The target is an ASCH domain-containing protein from Pseudomonadota.

Target sequence: MDLILPLKRKWFEQIQQGIKPFEYRLKTEYWRRRLEGKSYTNVIFTLGYPRRNDETRRIKKPYAGYEIQTVICDEWSNQPQEVYAIHVMQPANR

Starting minibinder: QLSFREKLVSFLLAFEQGMPSKEFYKRAKEFMKNPEFKEVMKELMKNMPKDLAKNIISFIKKVEQ

Structure prediction before any mutation:
């Protein structure tokens, strides 16, 4: 089963460029049900809501889980927010 | 300048990332006043993930009540 994450163009392009380590979702009950205790094979990042045959608007990567972070960004009124930080890049092995 | 479709897509993406229910209801009411809303939304829901589409439908039904 794959996790599908639609994105705005800016974030999708950063993933294409290899410069975006995480994709964020607010820590809501909706995202809790989709992420906590769930296993996925792949994560699929989409540019908006592409038609099924539009491969240019899809990036498929192995699902590497998430971590909880506190972030400040314009999308959430520049206030600290707890988020699911879903890995885009493979996490470093420590 | 963004089209109605582009504005609606941007709104739905923001909702999926995380939006308070009260903000969603307020903004959704404004989008629903546009006569293009039903047809554009029908097209978009064909292409979005099914659990997201189901979630959006449930919120829209509450707006209509």
């Amino acid at each position: 089963m794959d996790l599908i994450l639609p994105l705005k163009r800016k974030w999708f392009e950063q993933i294409q460029q290899g410069i975006k380590p995480f994709e964020y979702r607010l820590k809501t009950e909706y995202w809790r049900r989709r992420l906590e205790g769930k296993s996925y094979t792949n994560v699929i990042f989409t540019l908006g809501y592409p038609r099924r045959n539009d491969e240019t608007r899809r990036i498929k990567k192995p699902y590497a889980g998430y971590e909880i972070q506190t972030v400040i960004c314009d999308e959430w009124s520049n206030q600290p927010q707890e988020v699911y930080a879903i890995h885009v890049m493979q996490p470093a092995n420590r | 300048q963004l089209s109605f479709r582009e504005k609606l897509v941007s709104f739905l993406l923001a909702f999926e990332q995380g939006m308070p229910s009260k903000e969603f209801y307020k903004r959704a009411k404004e989008f629903m006043k546009n006569p293009e809303f039903k047809e554009v939304m029908k097209e978009l829901m064909k292409n979005m993930p099914k659990d997201l589409a189901k979630n959006i439908i449930s919120f829209i039904k509450k707006v209509e009540q």

All structures and binding changes here are computed predictions, not laboratory measurements.

## Mutant 1

Q: What does Q17K do to the starting binder?

A: It is predicted to improve binding. In helix 1, Q17 rests against target R25 and forms a backbone-to-backbone hydrogen bond with target L26. Lysine keeps both and adds salt bridges to target E23 and E75. The two acids probably outweigh the like charge of nearby R25. This mutant becomes the parent, the best design so far, on which new mutants are built and judged.

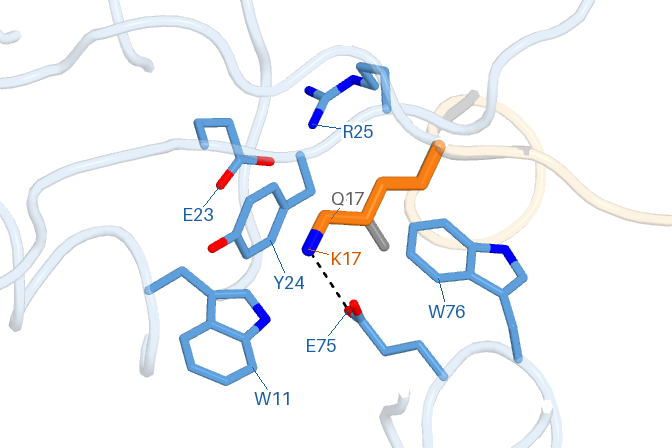
Q17K near target E23, R25 and E75, with the old side chain gray, the new one orange and target residues blue. Only one of the repeated predictions is pictured each time, with dashes for its possible hydrogen bonds; a bond that most other predictions lack is treated as absent in the text.

## Mutant 2

Q: How does L12M/A14D/L52F compare with the parent?

A: The calculation favors it. In helix 1, M12 stays against target Y49 and adds a backbone hydrogen bond to it, while D14 forms a salt bridge with target K8 where alanine made no lasting contact. In helix 4, the larger F52 leans on target Y30 instead of Y49. Binder E16 gives up contacts with target R25 and W31 but gains a hydrogen bond to Y49. The new charge pair and aromatic contact may both help, though no mutation is isolated. All three carry forward.

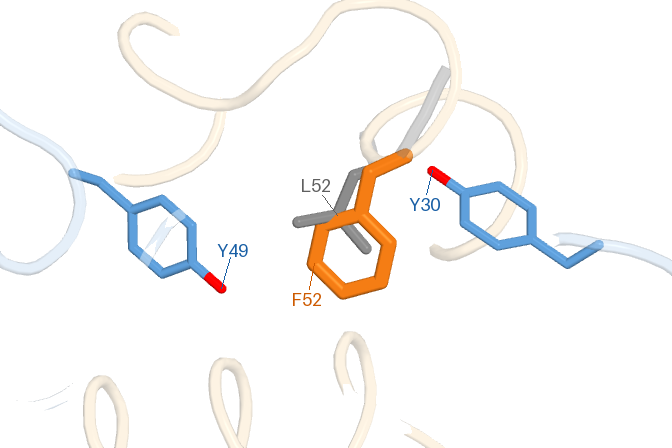
L52F with target Y30 and Y49.

## Mutant 3

Q: What is the effect of V9Q/S10Y/M19I?

A: Predicted binding is greatly impaired. Q9 still meets target Y49, but Y10 replaces serine's hydrogen bond to target K8 with simple contact. Loop residue 19 only grazes the target in either form. Binder L13 also loses its backbone hydrogen bond to Y49, so the larger side chains may unsettle helix 1. The parent stays.

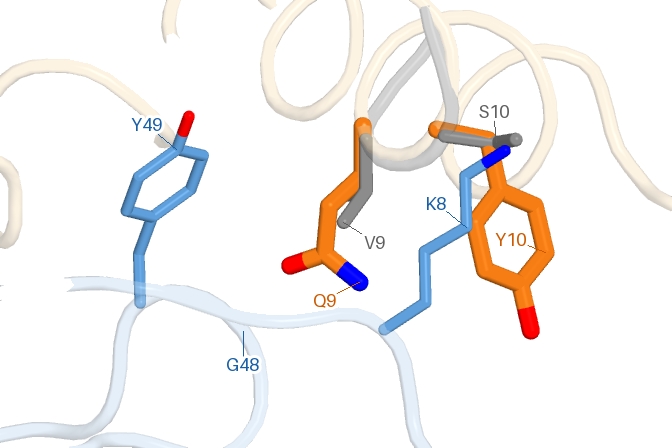
V9Q and S10Y beside target K8, G48 and Y49.

## Mutant 4

Q: How does G18I/M48Q/D51Q fare?

A: It is strongly disfavored by the calculation. In the loop after helix 1, I18 trades glycine's backbone hydrogen bond to target W76 for side-chain contact. Q48 stays on target Y49 and adds a hydrogen bond to the backbone of target P50, but neutral Q51 gives up the salt bridge to target R34. Binder L13 and E16 lose their hydrogen bonds to Y49 too. Any of these losses could contribute, and the parent is kept.

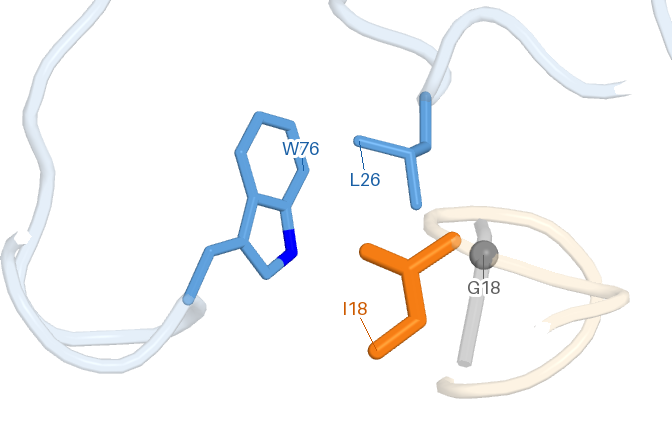
G18I with target L26 and W76.

## Mutant 5

Q: What happens with M12L/G18M/F52M?

A: The calculation strongly disfavors this combination. L12 touches target Y49 without the backbone hydrogen bond, while M52 retains phenylalanine's contacts with target Y30. Like isoleucine, M18 lies against target W76 but loses the hydrogen bond to it. The loop may need glycine's small size and backbone freedom, although neither replacement is tested alone. Nothing carries forward.

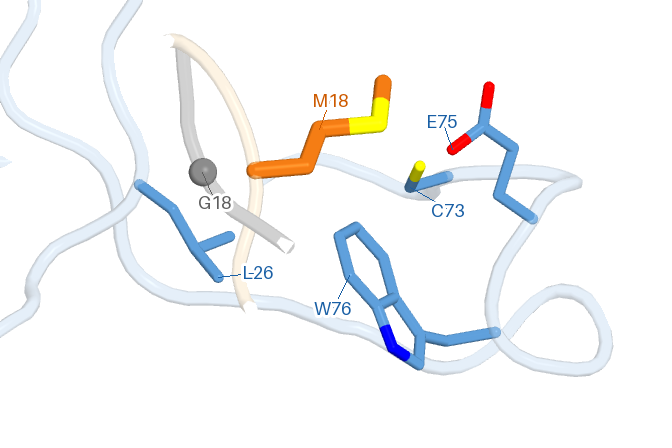
G18M near target L26, E75 and W76.

## Mutant 6

Q: What is predicted for E16Y/K17I/D51Q?

A: Binding is predicted to be severely impaired, and the binder cannot be placed reliably. In the parent, E16 hydrogen-bonds to target W31 and Y49, K17 pairs with target E23 and E75, and D51 pairs with target R34. Removing all three charges plausibly strips away interactions that orient the binder, but the new contacts are unknown. The parent remains.

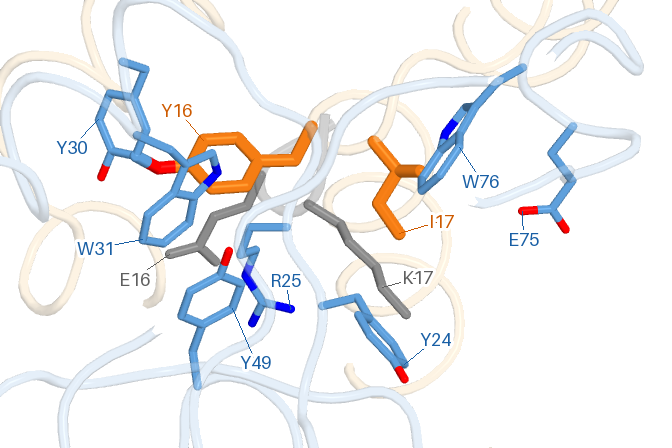
E16Y and K17I with target R25, W31, Y49 and E75.

## Mutant 7

Q: How does the calculation treat M45L?

A: It is about neutral. Neither side chain at this helix 3 position makes lasting contact with the target, so exchanging similar hydrophobic residues probably matters little. The mutation is not kept.

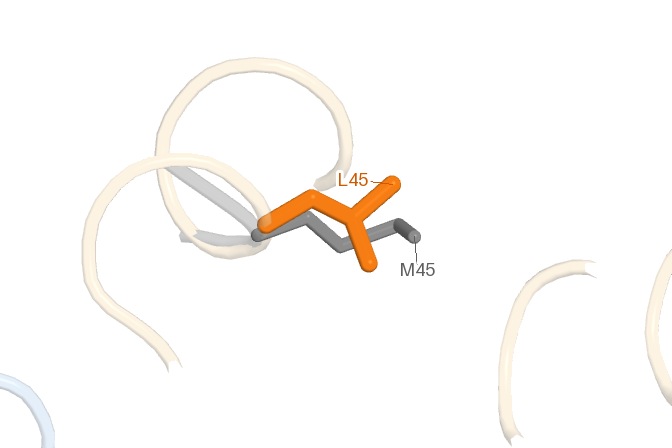
M45L, with no target residue near enough to draw.

## Mutant 8

Q: What does E23I/P49E/N55M do?

A: This mutant is favored by the calculation. In the loop before helix 4, binder P49 touches target I4, P6 and Y49. Glutamate keeps only I4 of these but adds a salt bridge to target R34. M55 takes over asparagine's contact with target Y30, offering the ring a more hydrophobic partner, though binder F52 loses its backbone hydrogen bond there. Binder position 23, in helix 2, stays off the interface. The salt bridge is a plausible contributor, but cannot be credited alone. This is the new parent.

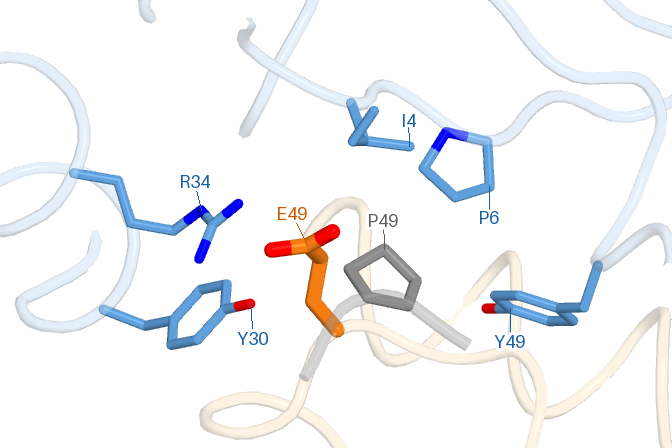
P49E near target I4, P6, R34 and Y49.

## Mutant 9

Q: How does K7R/N47L/E64L compare?

A: Predicted binding is essentially unchanged. Binder positions 7 and 64 have no persistent target contacts before or after. In helix 3, L47 preserves asparagine's contacts with target Y49 and R51 and drops the one with P50, leaving a similar interface. The parent is retained.

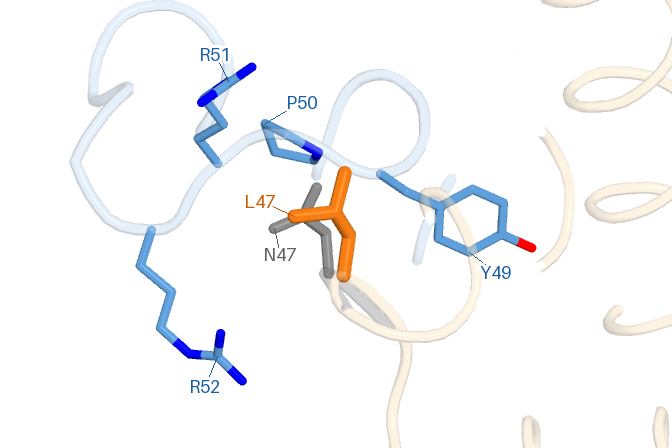
N47L beside target Y49, P50 and R51.

## Mutant 10

Q: What follows from E16L/K17R/M48S?

A: A large impairment of binding is predicted. L16 touches target P6 and W31 but loses glutamate's hydrogen bonds. R17 keeps the salt bridges to target E23 and E75, yet lacks the backbone bond to target L26, and the short S48 no longer reaches target Y49. The binder settles in a different position, suggesting that a positive charge at 17 is not enough to hold it in place. The parent stands.

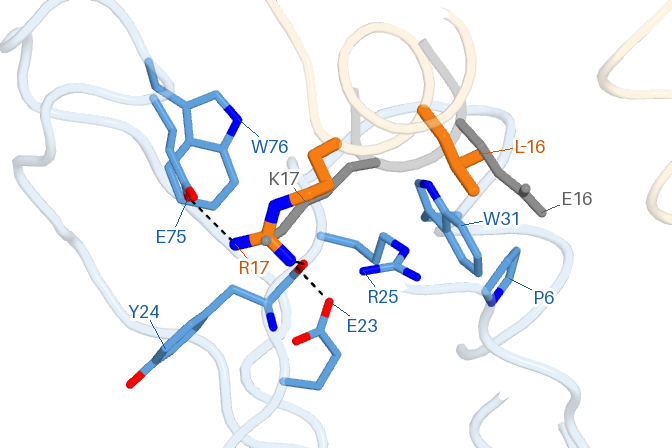
E16L and K17R with target P6, E23, W31 and E75.

## Mutant 11

Q: What is the result of S10N/N47L/S58K?

A: The calculation finds little difference. N10 contacts target K8, which serine only brushes in this parent. L47 again meets target Y49 and R51 without P50, and binder position 58 stays clear of the target. These changes look peripheral, and none is kept.

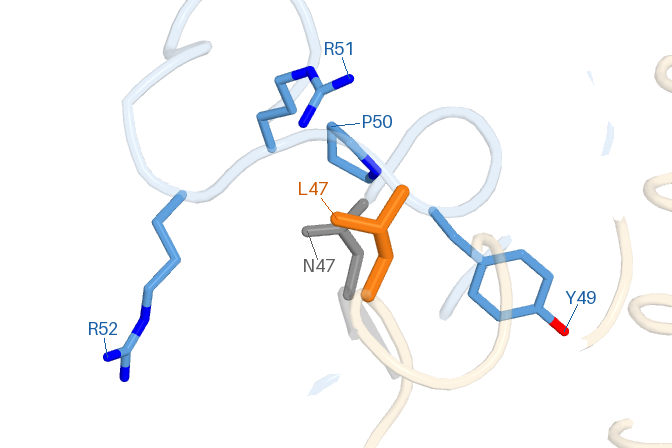
N47L near target Y49, P50, R51 and R52.

## Mutant 12

Q: How does Q1N/V9T/N47L perform?

A: It is predicted to bind about as well as the parent, which stays. Binder position 1 is off the interface, and L47 still touches target Y49 and R51. T9 preserves the contact with target Y49, perhaps because threonine shares valine's compact, branched shape.

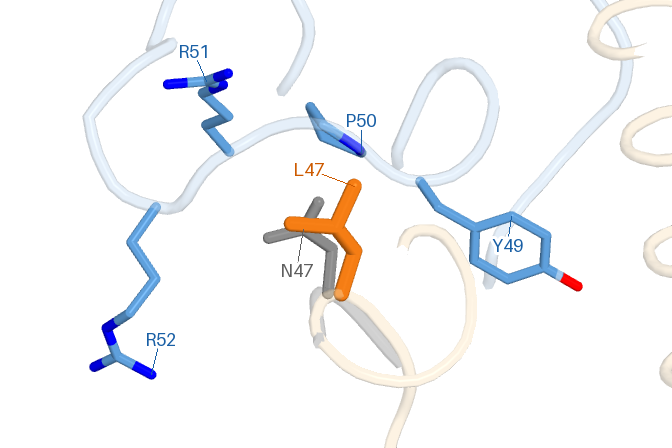
N47L alongside target residues Y49 to R52.

## Mutant 13

Q: What does N47L do by itself?

A: It is strongly disfavored by the calculation. The binder moves, L47 loses asparagine's contacts with target Y49, P50 and R51, and binder E49 parts from target I4 and R34. Yet mutants 9, 11 and 12 carry the same mutation with little effect. The contacts do not explain the discrepancy, so leucine cannot simply be called incompatible here. The parent keeps N47.

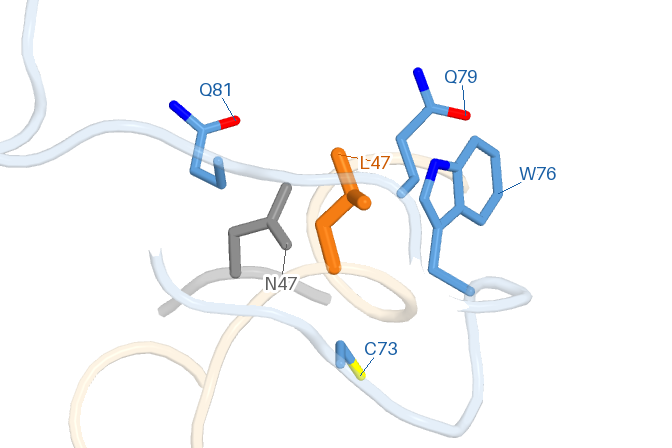
N47L in superimposed binders, with target C73, W76, Q79 and Q81.

## Mutant 14

Q: What is expected of S10Y/E16V/K17F?

A: Predicted binding is heavily impaired, and no dependable bound arrangement emerges. Tyrosine adds bulk near target K8, valine cannot form side-chain hydrogen bonds as glutamate does, and phenylalanine cannot pair with target E23 and E75. As in mutant 6, losing the charges at binder positions 16 and 17 is a likely but unisolated cause. The parent is unchanged.

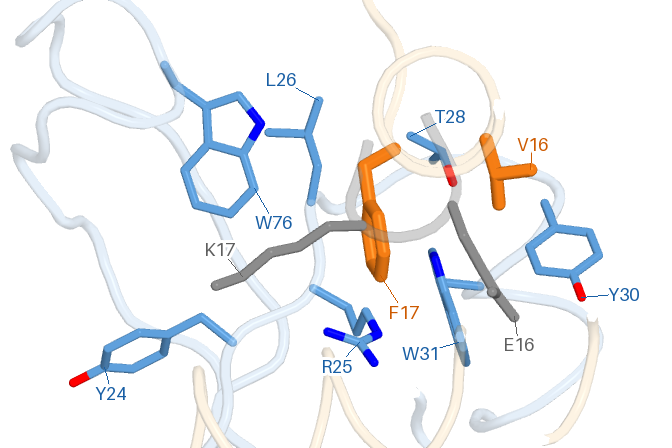
E16V and K17F overlaid on the parent complex, near target R25, W31 and W76.

## Mutant 15

Q: How does L13F fare?

A: The calculation disfavors it by a wide margin. In helix 1, L13 nestles among target P6, L7, K8, G48 and Y49. Phenylalanine touches the same residues, but the backbone hydrogen bonds from binder positions 12 and 13 to Y49 disappear, as does binder V9's contact with it. The ring is probably too bulky to let the helix sit closely. L13 is retained.

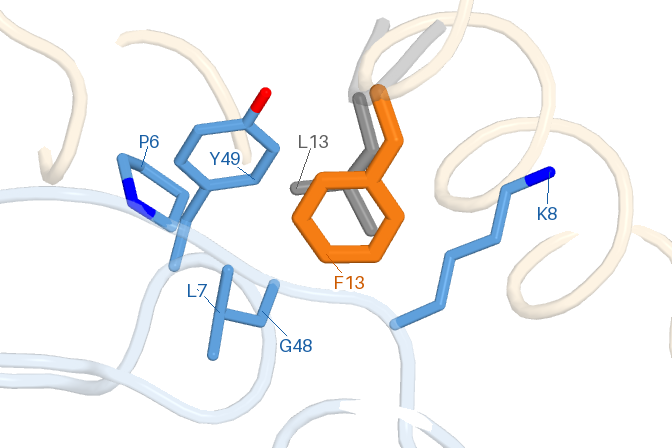
L13F among target P6, L7, K8, G48 and Y49.

## Mutant 16

Q: What does F15Y change?

A: It is predicted to impair binding greatly. Neither residue has a lasting target contact, yet binder M12 loses its hydrogen bond to target Y49, binder N47 leaves target Y49 and P50, and binder D51 and F52 now meet target I4. The added hydroxyl may disturb how the binder's own helices fit together, but direct contacts give no explanation. The parent keeps F15.

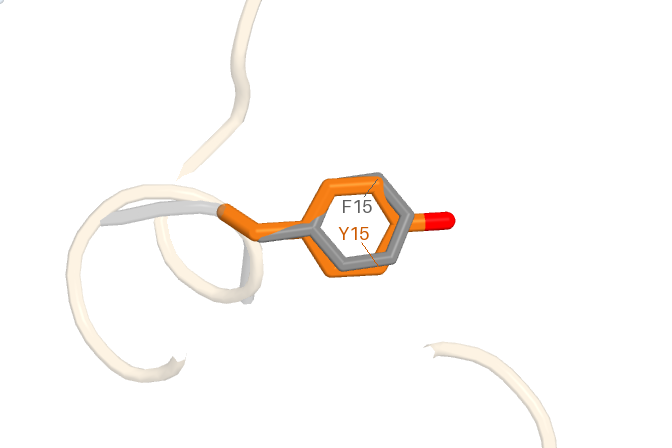
F15Y, with no target residue within drawing range.

## Mutant 17

Q: What is the outcome for V9K/S10G/M48Q?

A: This mutant is heavily disfavored by the calculation. K9 still touches target Y49, and G10, like serine, only skims target K8. Q48 loses methionine's contact with Y49, binder N47 leaves Y49 too, and binder F52 and M55 move onto it. Polar replacements may suit this aromatic ring poorly, and glycine may loosen helix 1, but their effects cannot be separated. The parent stays.

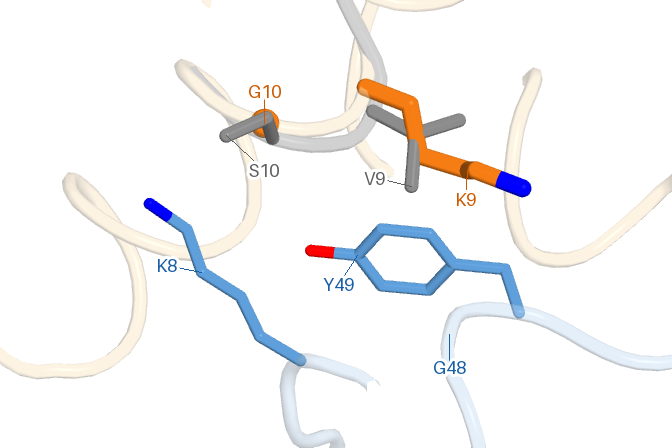
V9K and S10G near target K8, G48 and Y49.

## What the predictions favor

The best design overall is mutant 8, carrying L12M/A14D/Q17K/E23I/P49E/L52F/N55M. It is predicted to bind far better than the starting binder, with a confidently modelled interface.

Final sequence: QLSFREKLVSFMLDFEKGMPSKIFYKRAKEFMKNPEFKEVMKELMKNMEKDFAKMIISFIKKVEQ

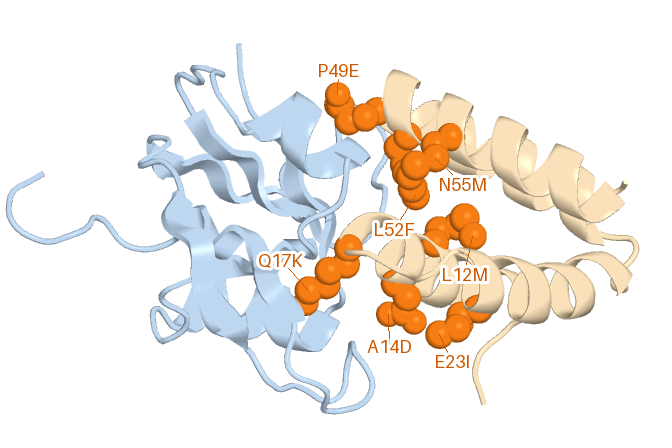
The final complex, with the target pale blue, the binder pale orange and side chains that differ from the start as orange spheres.

Helix 1 and the loop after it carry much of the interface. The predictions favor leucine at binder position 13, between target P6 and Y49, and lysine at 17, facing target E23 and E75. Both have support from single mutations.

The other preferences rest on contacts and combined mutations. Target Y49 is well served by a compact side chain at binder position 9, methionines at 12 and 48, and asparagine at 47, where the evidence on leucine conflicts. Favored designs have glutamate at 16 for hydrogen bonding and glycine at 18 beside target W76. Acids at binder positions 14 and 49 complement target K8 and R34, while hydrophobic F52 and M55 cover target Y30.

The predictions argue against extra bulk at binder positions 13 and 18, hydrophobic replacements for the charges at 16 and 17, and long polar residues at 9. They also disfavor tyrosine at 10, polar replacements for M48, and tyrosine at 15, even though that position lies off the interface.